Recognition of ribosomal protein uS17 by an antibody Fv

A lone methionine lies among the many charged side chains of this site on uS17, a protein of the small ribosomal subunit. Its strand, together with neighboring strands and loops, is the surface offered here to an antibody Fv. All structures and effects described come from computation, not from experiment.

The target sequence is: MEARNLRKTRTGVVTSNKMEKTITVAVERKVKHPIYGKFVKKTTKFHAHDDKNECSIGDIVKIMETRPLSKTKRWRLVEVVEKVK

The starting Fv is: VH: EVQLQESGPSLVKPSQTLSLTCSVTGDSITSRLWSWIRKFPGNKLEYMGYIFYDGDTEYHPSLKSRISITRDTSKNQYYLQLNSVTTEDTATYYCASNPNAVWGAGTTVTVSS VL: DIVLTQSPATLSVTPGDSVSLSCRASQSVENFLHWYQQKSHESPRLLIKYINRRLSGIPSRFSGSGSGTDFTLSINSVETEDFGMYFCQQDMNEVFTFGGGTKLEIK

Structure prediction before any mutation:
């Protein structure tokens, strides 16, 4: 049997909460460009479960990988780090 | 106001199972991430594991073979079970709520013959 | 495991002194670094989360800084109520770990 990789956590900004119990979270990271050697920003969007529909667009949130909840939802909300406004 | 209270035996013999209860008031255990943490003699802290609001659990790899964290939502309690204890498991055990960083008062468990 | 190394192990000061406590991670924890205080006979208390976000009710004399692998908790003008243990903690992945702690004690 193959050991499962450690589940990752991310912080990011909620960009959509249109679907029930689902948020879209934009996670930005700085990566070194493989050719130019400078750091550039890359943004990835994740679908995460928000069981209580507590997030608003613009909230800063912490999400963690989880078992597949749907074809595209593999993260769950752990904390609302900062509410918008 | 969220409050947590640990309960269980203060003395456990080696090779036995340590069982502790965390009673939660002021919030539902179906709404947060709930943890067990212990403090060894010498002031070293270890994050043992946690249970999510949906019942899913994660355990520290060093404890995975002998730890179990469970809950009873009707009693608003969650539990620690640590099998095959040794004297190295002597510690003060805390339950805690991660998002709010609320901790119980702690309970000291001595593992001794 | 991500190892958090705190230094110094003990720091003896007089009330009114300003101090800095170090926490270094064995690999990057990004901003997933938090600071706790534990006074004698009390449970740990979260002071600062995500490097520098002070919790409500925490005095402004506490501040956090750092990034990636090197983090600092600063206490400007230590008060008698500040003596005790200080721990850093990371939650970069599902395996959460604490530093070994720094004891802040009266000189």

Numbering runs sequentially along each chain and follows no antibody scheme. At the outset, acidic residues of CDR-H2 meet target R4, R7, R67 and R76, while CDR-L3 runs along the backbone of target R7 and T9. CDR-L2 faces target E79, V81 and E82, and both chains touch the methionine, target M64. Each design is made from the best one so far, called the reference, and compared with it.

Predicted binding of the target after light-chain F32→H improves. The CDR-L1 phenylalanine rests against target T9, R10, T11 and K62; histidine stays against T9 to T11 and adds a hydrogen bond to T11. Heavy-chain N98 also gains a bond to the backbone of target V78. A somewhat smaller side chain may fit this strand better. The mutation is carried forward.

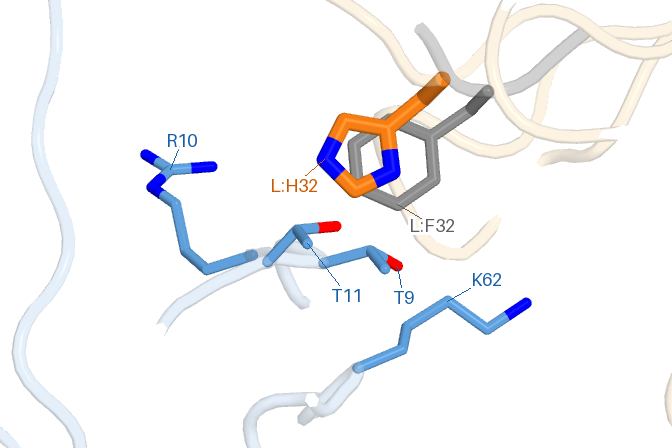
Light-chain F32→H, with the old side chain in gray, the new one in orange and target T9, R10, T11 and K62 in blue. Throughout, dashed lines are the polar contacts of just the one model drawn; the text counts only contacts that most of the models share.

Light-chain M92→Y modifies CDR-L3, and the modelled affinity holds steady. Tyrosine adds packing against target R10 and keeps the main-chain hydrogen bond with target T9, which needs no particular side chain. The added contact brings no evident gain, and the reference stands.

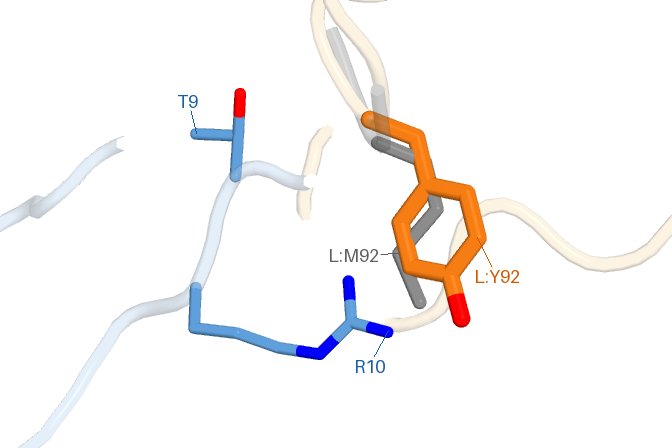
Light-chain M92→Y beside target T9 and R10.

In the heavy-chain Y50→Q + F52→R design, predicted recognition is far poorer than in the reference. Both original CDR-H2 rings lie against target M64, and the phenylalanine also meets target R76. The variant cannot be placed reliably, so its contacts are unknown. Uncovering the methionine and bringing a positive charge near an arginine are both plausible costs. The pair is dropped.

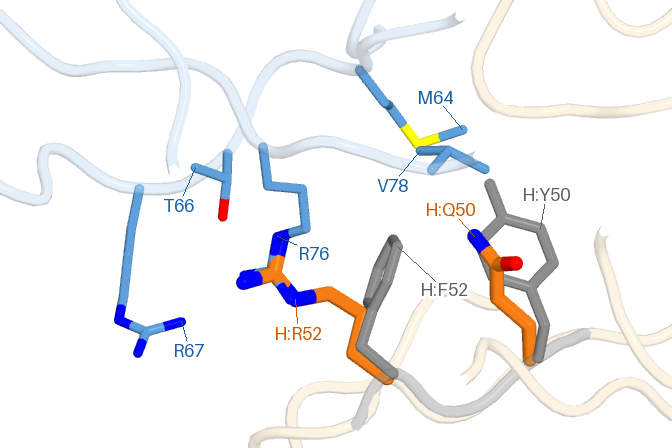
Heavy-chain Y50→Q + F52→R, laid onto the earlier design's pose, with target M64, T66, R67, R76 and V78.

After light-chain V95→P, computed binding improves. The CDR-L3 valine leans on target L6, which proline only grazes. Heavy-chain L33 comes against target M64, while the heavy-chain N98 bond to target V78 and the salt bridge from light-chain E94 to target R4 disappear. These contacts do not readily explain the gain; proline may steady the loop in a useful shape. This design becomes the reference.

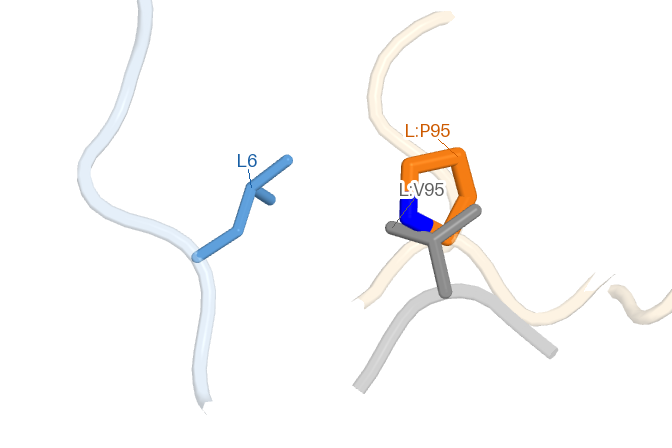
Light-chain V95→P beside target L6.

With light-chain Y50→H + F96→Y, the expected affinity falls. In CDR-L2, histidine keeps the tyrosine's hydrogen bond to target E79 and its contact with target K62 and V81, but loses the packing against E79. In CDR-L3, the phenylalanine sits on target M64, whereas tyrosine only brushes target T9 and M64. Either loosening could be responsible, and neither mutation is kept.

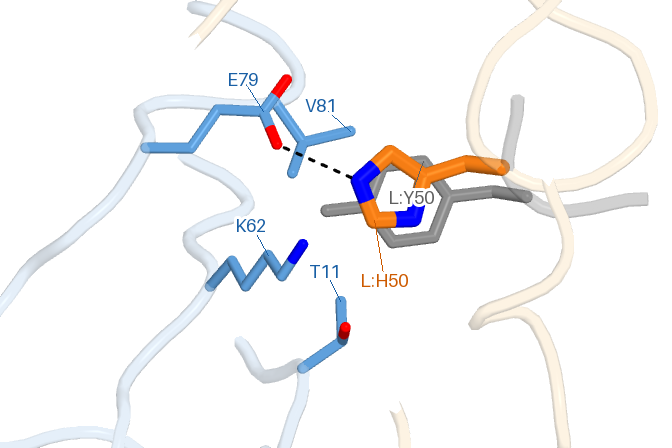
Light-chain Y50→H among target T11, K62, E79 and V81.

In the heavy-chain F52→I design, modelled recognition is poorer than in the reference. There the ring spans target R76 and V78, but isoleucine reaches only R76. New polar contacts from heavy-chain D56 and T57 to target R4 do not make up the difference, which suggests that the breadth of the ring matters.

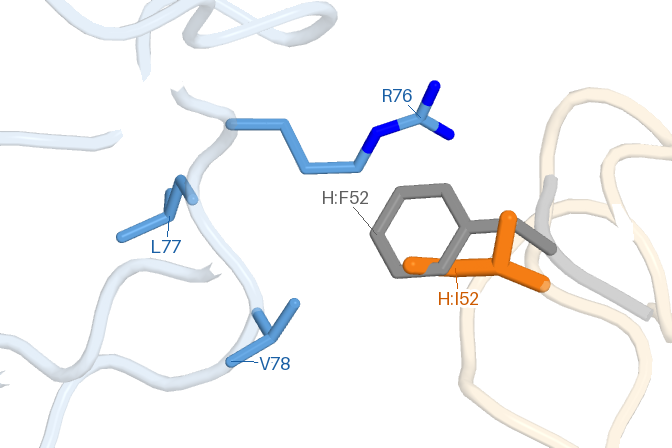
Heavy-chain F52→I beside target R76, L77 and V78.

Predicted binding after heavy-chain F52→L deteriorates. Leucine likewise keeps target R76 and loses target V78, and the salt bridges from heavy-chain D54 to target R67 and from heavy-chain E58 to target R7 are lost. Hydrophobicity alone seems insufficient where a flat ring can lie along an arginine and still reach a valine. Phenylalanine stays.

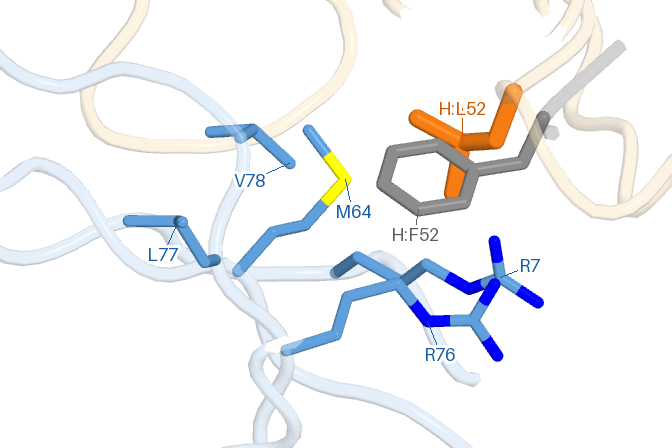
Heavy-chain F52→L with target R7, M64, R76, L77 and V78.

Heavy-chain D54→V alters CDR-H2, and the computed affinity falls. Aspartate forms a salt bridge with target R67, whereas valine makes only glancing contact with target R76. A nonpolar group cannot balance this basic patch, which probably accounts for the loss. The aspartate is retained.

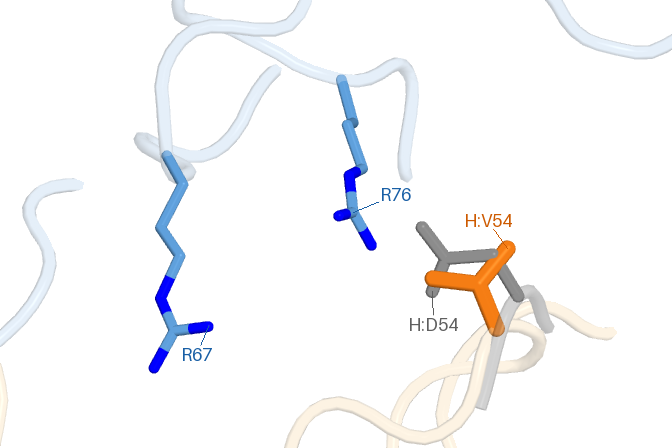
Heavy-chain D54→V near target R67 and R76.

In the design with heavy-chain D56→F + light-chain Y50→W, recognition is predicted to be far poorer. The CDR-H2 aspartate's salt bridges to target R7 and R76 give way to packing against target R67 and R76, and heavy-chain D54 loses its bridge to R67. Tryptophan still covers target K62 and V81 but no longer engages target E79. Both chains lose polar contacts, so the cost cannot be assigned to either mutation. Both are discarded.

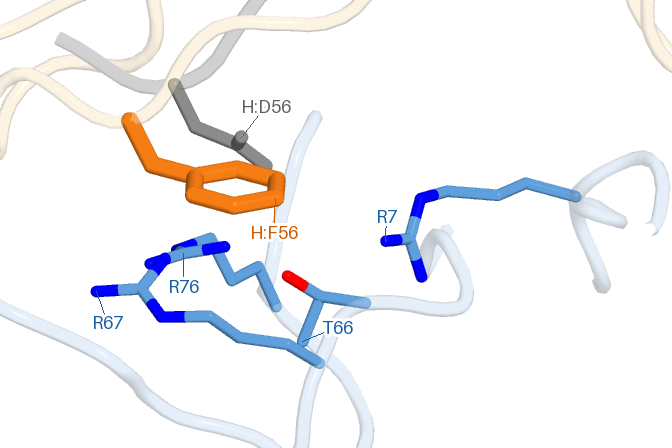
Heavy-chain D56→F among target R7, T66, R67 and R76.

After light-chain E94→D, modelled binding deteriorates. Both CDR-L3 residues lie against target L6 and R7 and pair with R7 main chain to main chain. Only glutamate also bonds to that backbone through its side chain; aspartate, a methylene shorter, apparently cannot reach. The reference is unchanged.

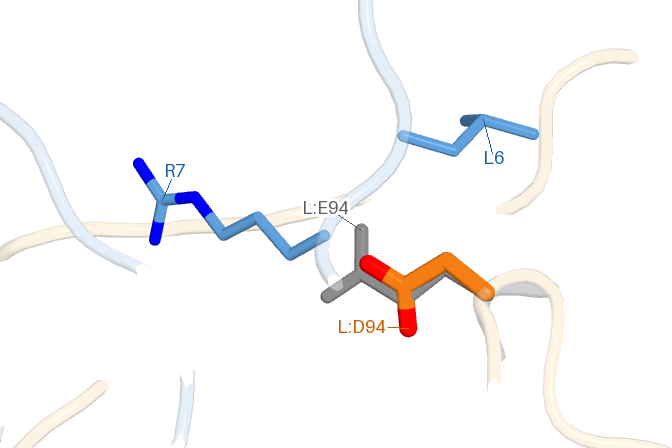
Light-chain E94→D beside target L6 and R7.

With light-chain E94→Y, the predicted affinity drops. Tyrosine preserves the main-chain pairing and packing with target R7, but gives up the side-chain hydrogen bond and the contact with target L6. The position seems to suit a flexible hydrogen-bond acceptor of glutamate's length, and glutamate remains.

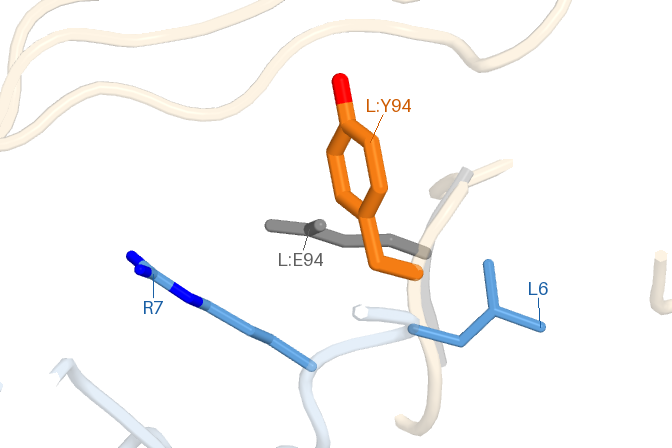
Light-chain E94→Y beside target L6 and R7.

In the heavy-chain D56→Y design, computed recognition is about equal to that of the reference. Salt bridges to target R7 and R76 are exchanged for a hydrogen bond to R7 and packing against target R67, while light-chain M92 and N93 gain hydrogen bonds to target R10. The new contacts may offset the lost charge pairing. The mutation is not adopted.

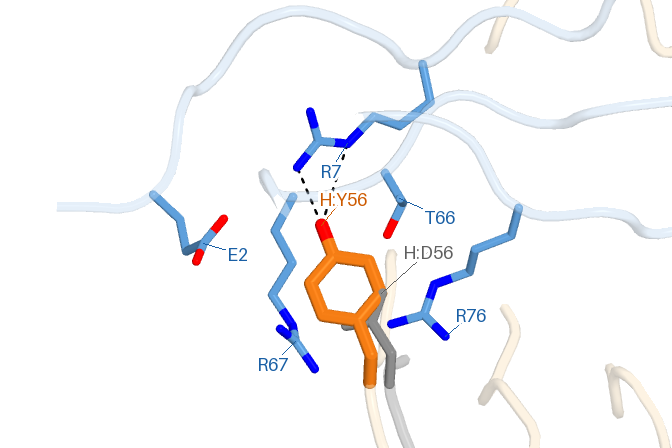
Heavy-chain D56→Y with target E2, R7, T66, R67 and R76.

Expected binding after light-chain H32→R deteriorates sharply. In the reference, histidine nestles against target T9, R10, T11 and K62 and bonds to T11. No dependable structure of the complex emerges with arginine, but a long cation would plausibly be crowded and repelled beside target R10 and K62. The design is set aside.

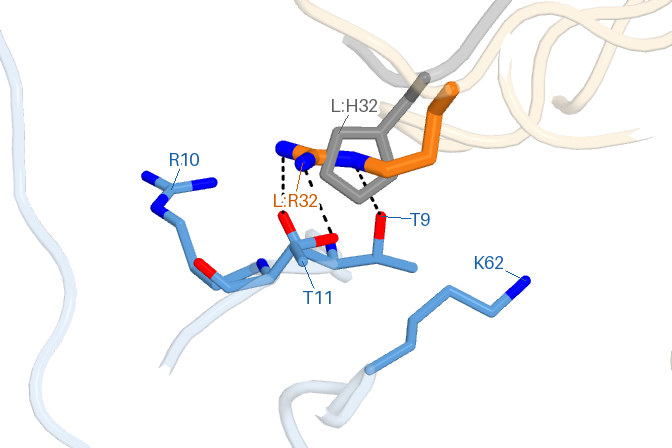
Light-chain H32→R with target T9, R10, T11 and K62.

Heavy-chain Y50→W enlarges a CDR-H2 ring, and the modelled affinity holds steady. Tryptophan keeps the tyrosine's contact with target M64 and extends to target R7, although heavy-chain L33 leaves M64. The position appears to tolerate either aromatic residue, and the reference keeps tyrosine.

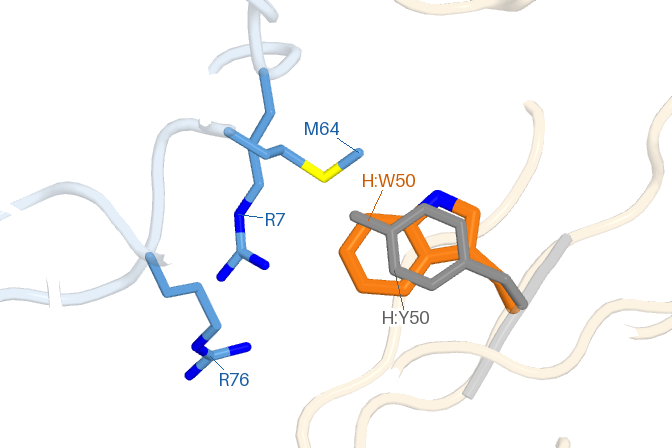
Heavy-chain Y50→W beside target R7, M64 and R76.

In the heavy-chain E58→A design, predicted recognition roughly matches the reference. The CDR-H2 glutamate forms salt bridges with target R4 and R7, while alanine scarcely reaches R7. The lost contacts would suggest a penalty; perhaps ion pairs on this terminal loop of the target repay little more than the cost of shedding water. The mutation is not carried forward.

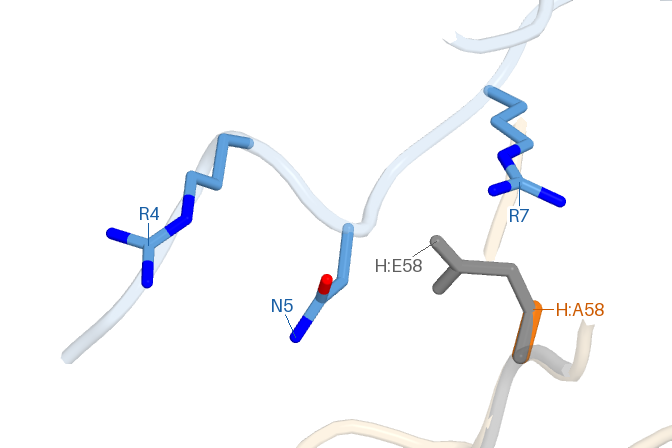
Heavy-chain E58→A near target R4, N5 and R7.

After light-chain Y50→D, computed binding deteriorates. Aspartate gains a salt bridge to target K62 but forfeits the ring's packing across target K62, E79 and V81, along with the hydrogen bond to E79. An ion pair seems a poor substitute for that coverage, especially near another carboxylate. Tyrosine is retained.

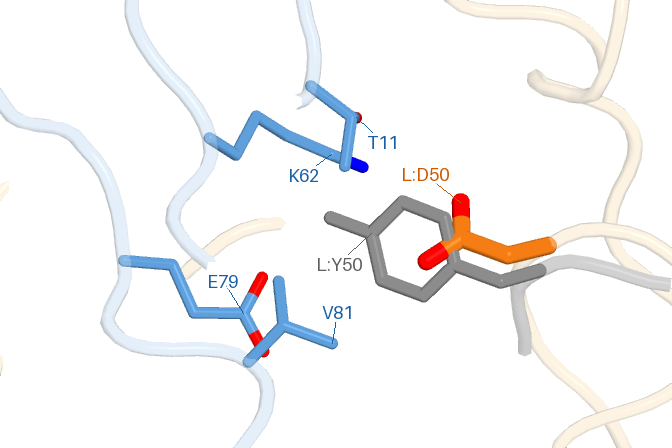
Light-chain Y50→D among target T11, K62, E79 and V81.

With light-chain H32→L + M92→Y, the predicted affinity rises. Leucine keeps the contacts with target T9, R10, T11 and K62 without the histidine's hydrogen bond, and T11 now bonds to light-chain N31 and touches light-chain Y50. The new tyrosine preserves the main-chain pairing with target T9, lies against target R10 and bonds to it through its own backbone. This tyrosine makes little difference alone in an earlier reference, and leucine is untested alone, so the gain may come from leucine or from the combination. Both enter the reference.

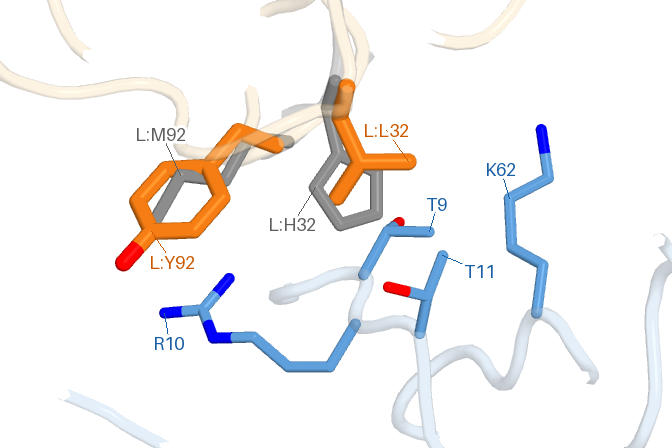
Light-chain H32→L + M92→Y against target T9, R10, T11 and K62.

In the light-chain Y50→F + F96→L design, modelled recognition is poorer than in the reference. Phenylalanine reproduces the tyrosine's packing but has no hydroxyl for target E79, and leucine loses the contact with target M64 without finding a lasting partner. Heavy-chain Y50 also loses hydrogen bonds to target R7 and R76. Either mutation may be at fault, and neither is kept.

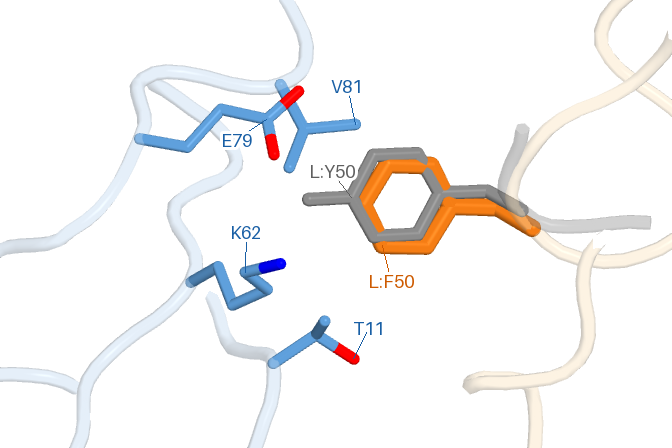
Light-chain Y50→F among target T11, K62, E79 and V81.

The best design overall carries light-chain F32→L + M92→Y + V95→P with the original heavy chain. Its interface is modelled with confidence, and it is predicted to bind far better than the starting Fv.

Its sequence is: VH: EVQLQESGPSLVKPSQTLSLTCSVTGDSITSRLWSWIRKFPGNKLEYMGYIFYDGDTEYHPSLKSRISITRDTSKNQYYLQLNSVTTEDTATYYCASNPNAVWGAGTTVTVSS VL: DIVLTQSPATLSVTPGDSVSLSCRASQSVENLLHWYQQKSHESPRLLIKYINRRLSGIPSRFSGSGSGTDFTLSINSVETEDFGMYFCQQDYNEPFTFGGGTKLEIK

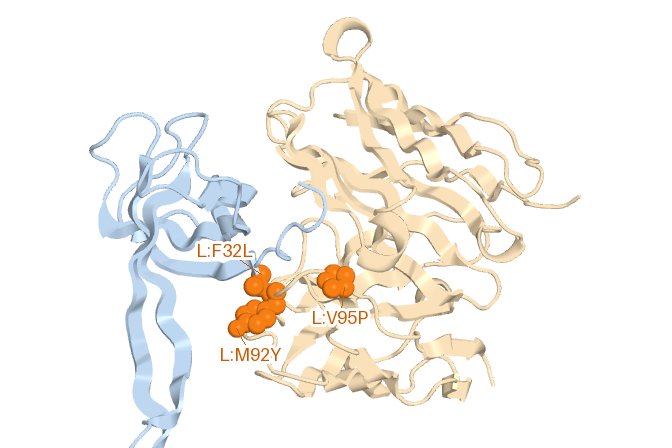
The final complex, with the target in pale blue, the binder in pale orange and the side chains that differ from the start as orange spheres.

Along target L6 to T11, the predictions favor a close fit with the CDR-L3 backbone pairing intact. Light-chain position 32 does best with a moderately sized, uncharged residue, notably leucine accompanied by light-chain Y92, and arginine there is to be avoided. Proline is preferred to valine at light-chain position 95, and glutamate to aspartate or tyrosine at light-chain position 94.

Around target M64, R76 and V78, the predictions favor aromatic rings: tyrosine or tryptophan at heavy-chain position 50, phenylalanine over aliphatic residues at heavy-chain position 52 and, on the evidence of paired mutations only, light-chain F96. Light-chain Y50 suits target K62, E79 and V81 by offering both a ring and a hydroxyl. Among the acids facing the target's arginines, heavy-chain D54 is the one to preserve, whereas heavy-chain D56 tolerates tyrosine and heavy-chain E58 tolerates alanine. Trading the interface's rings for charged or aliphatic side chains is, outside light-chain position 32, expected to weaken binding.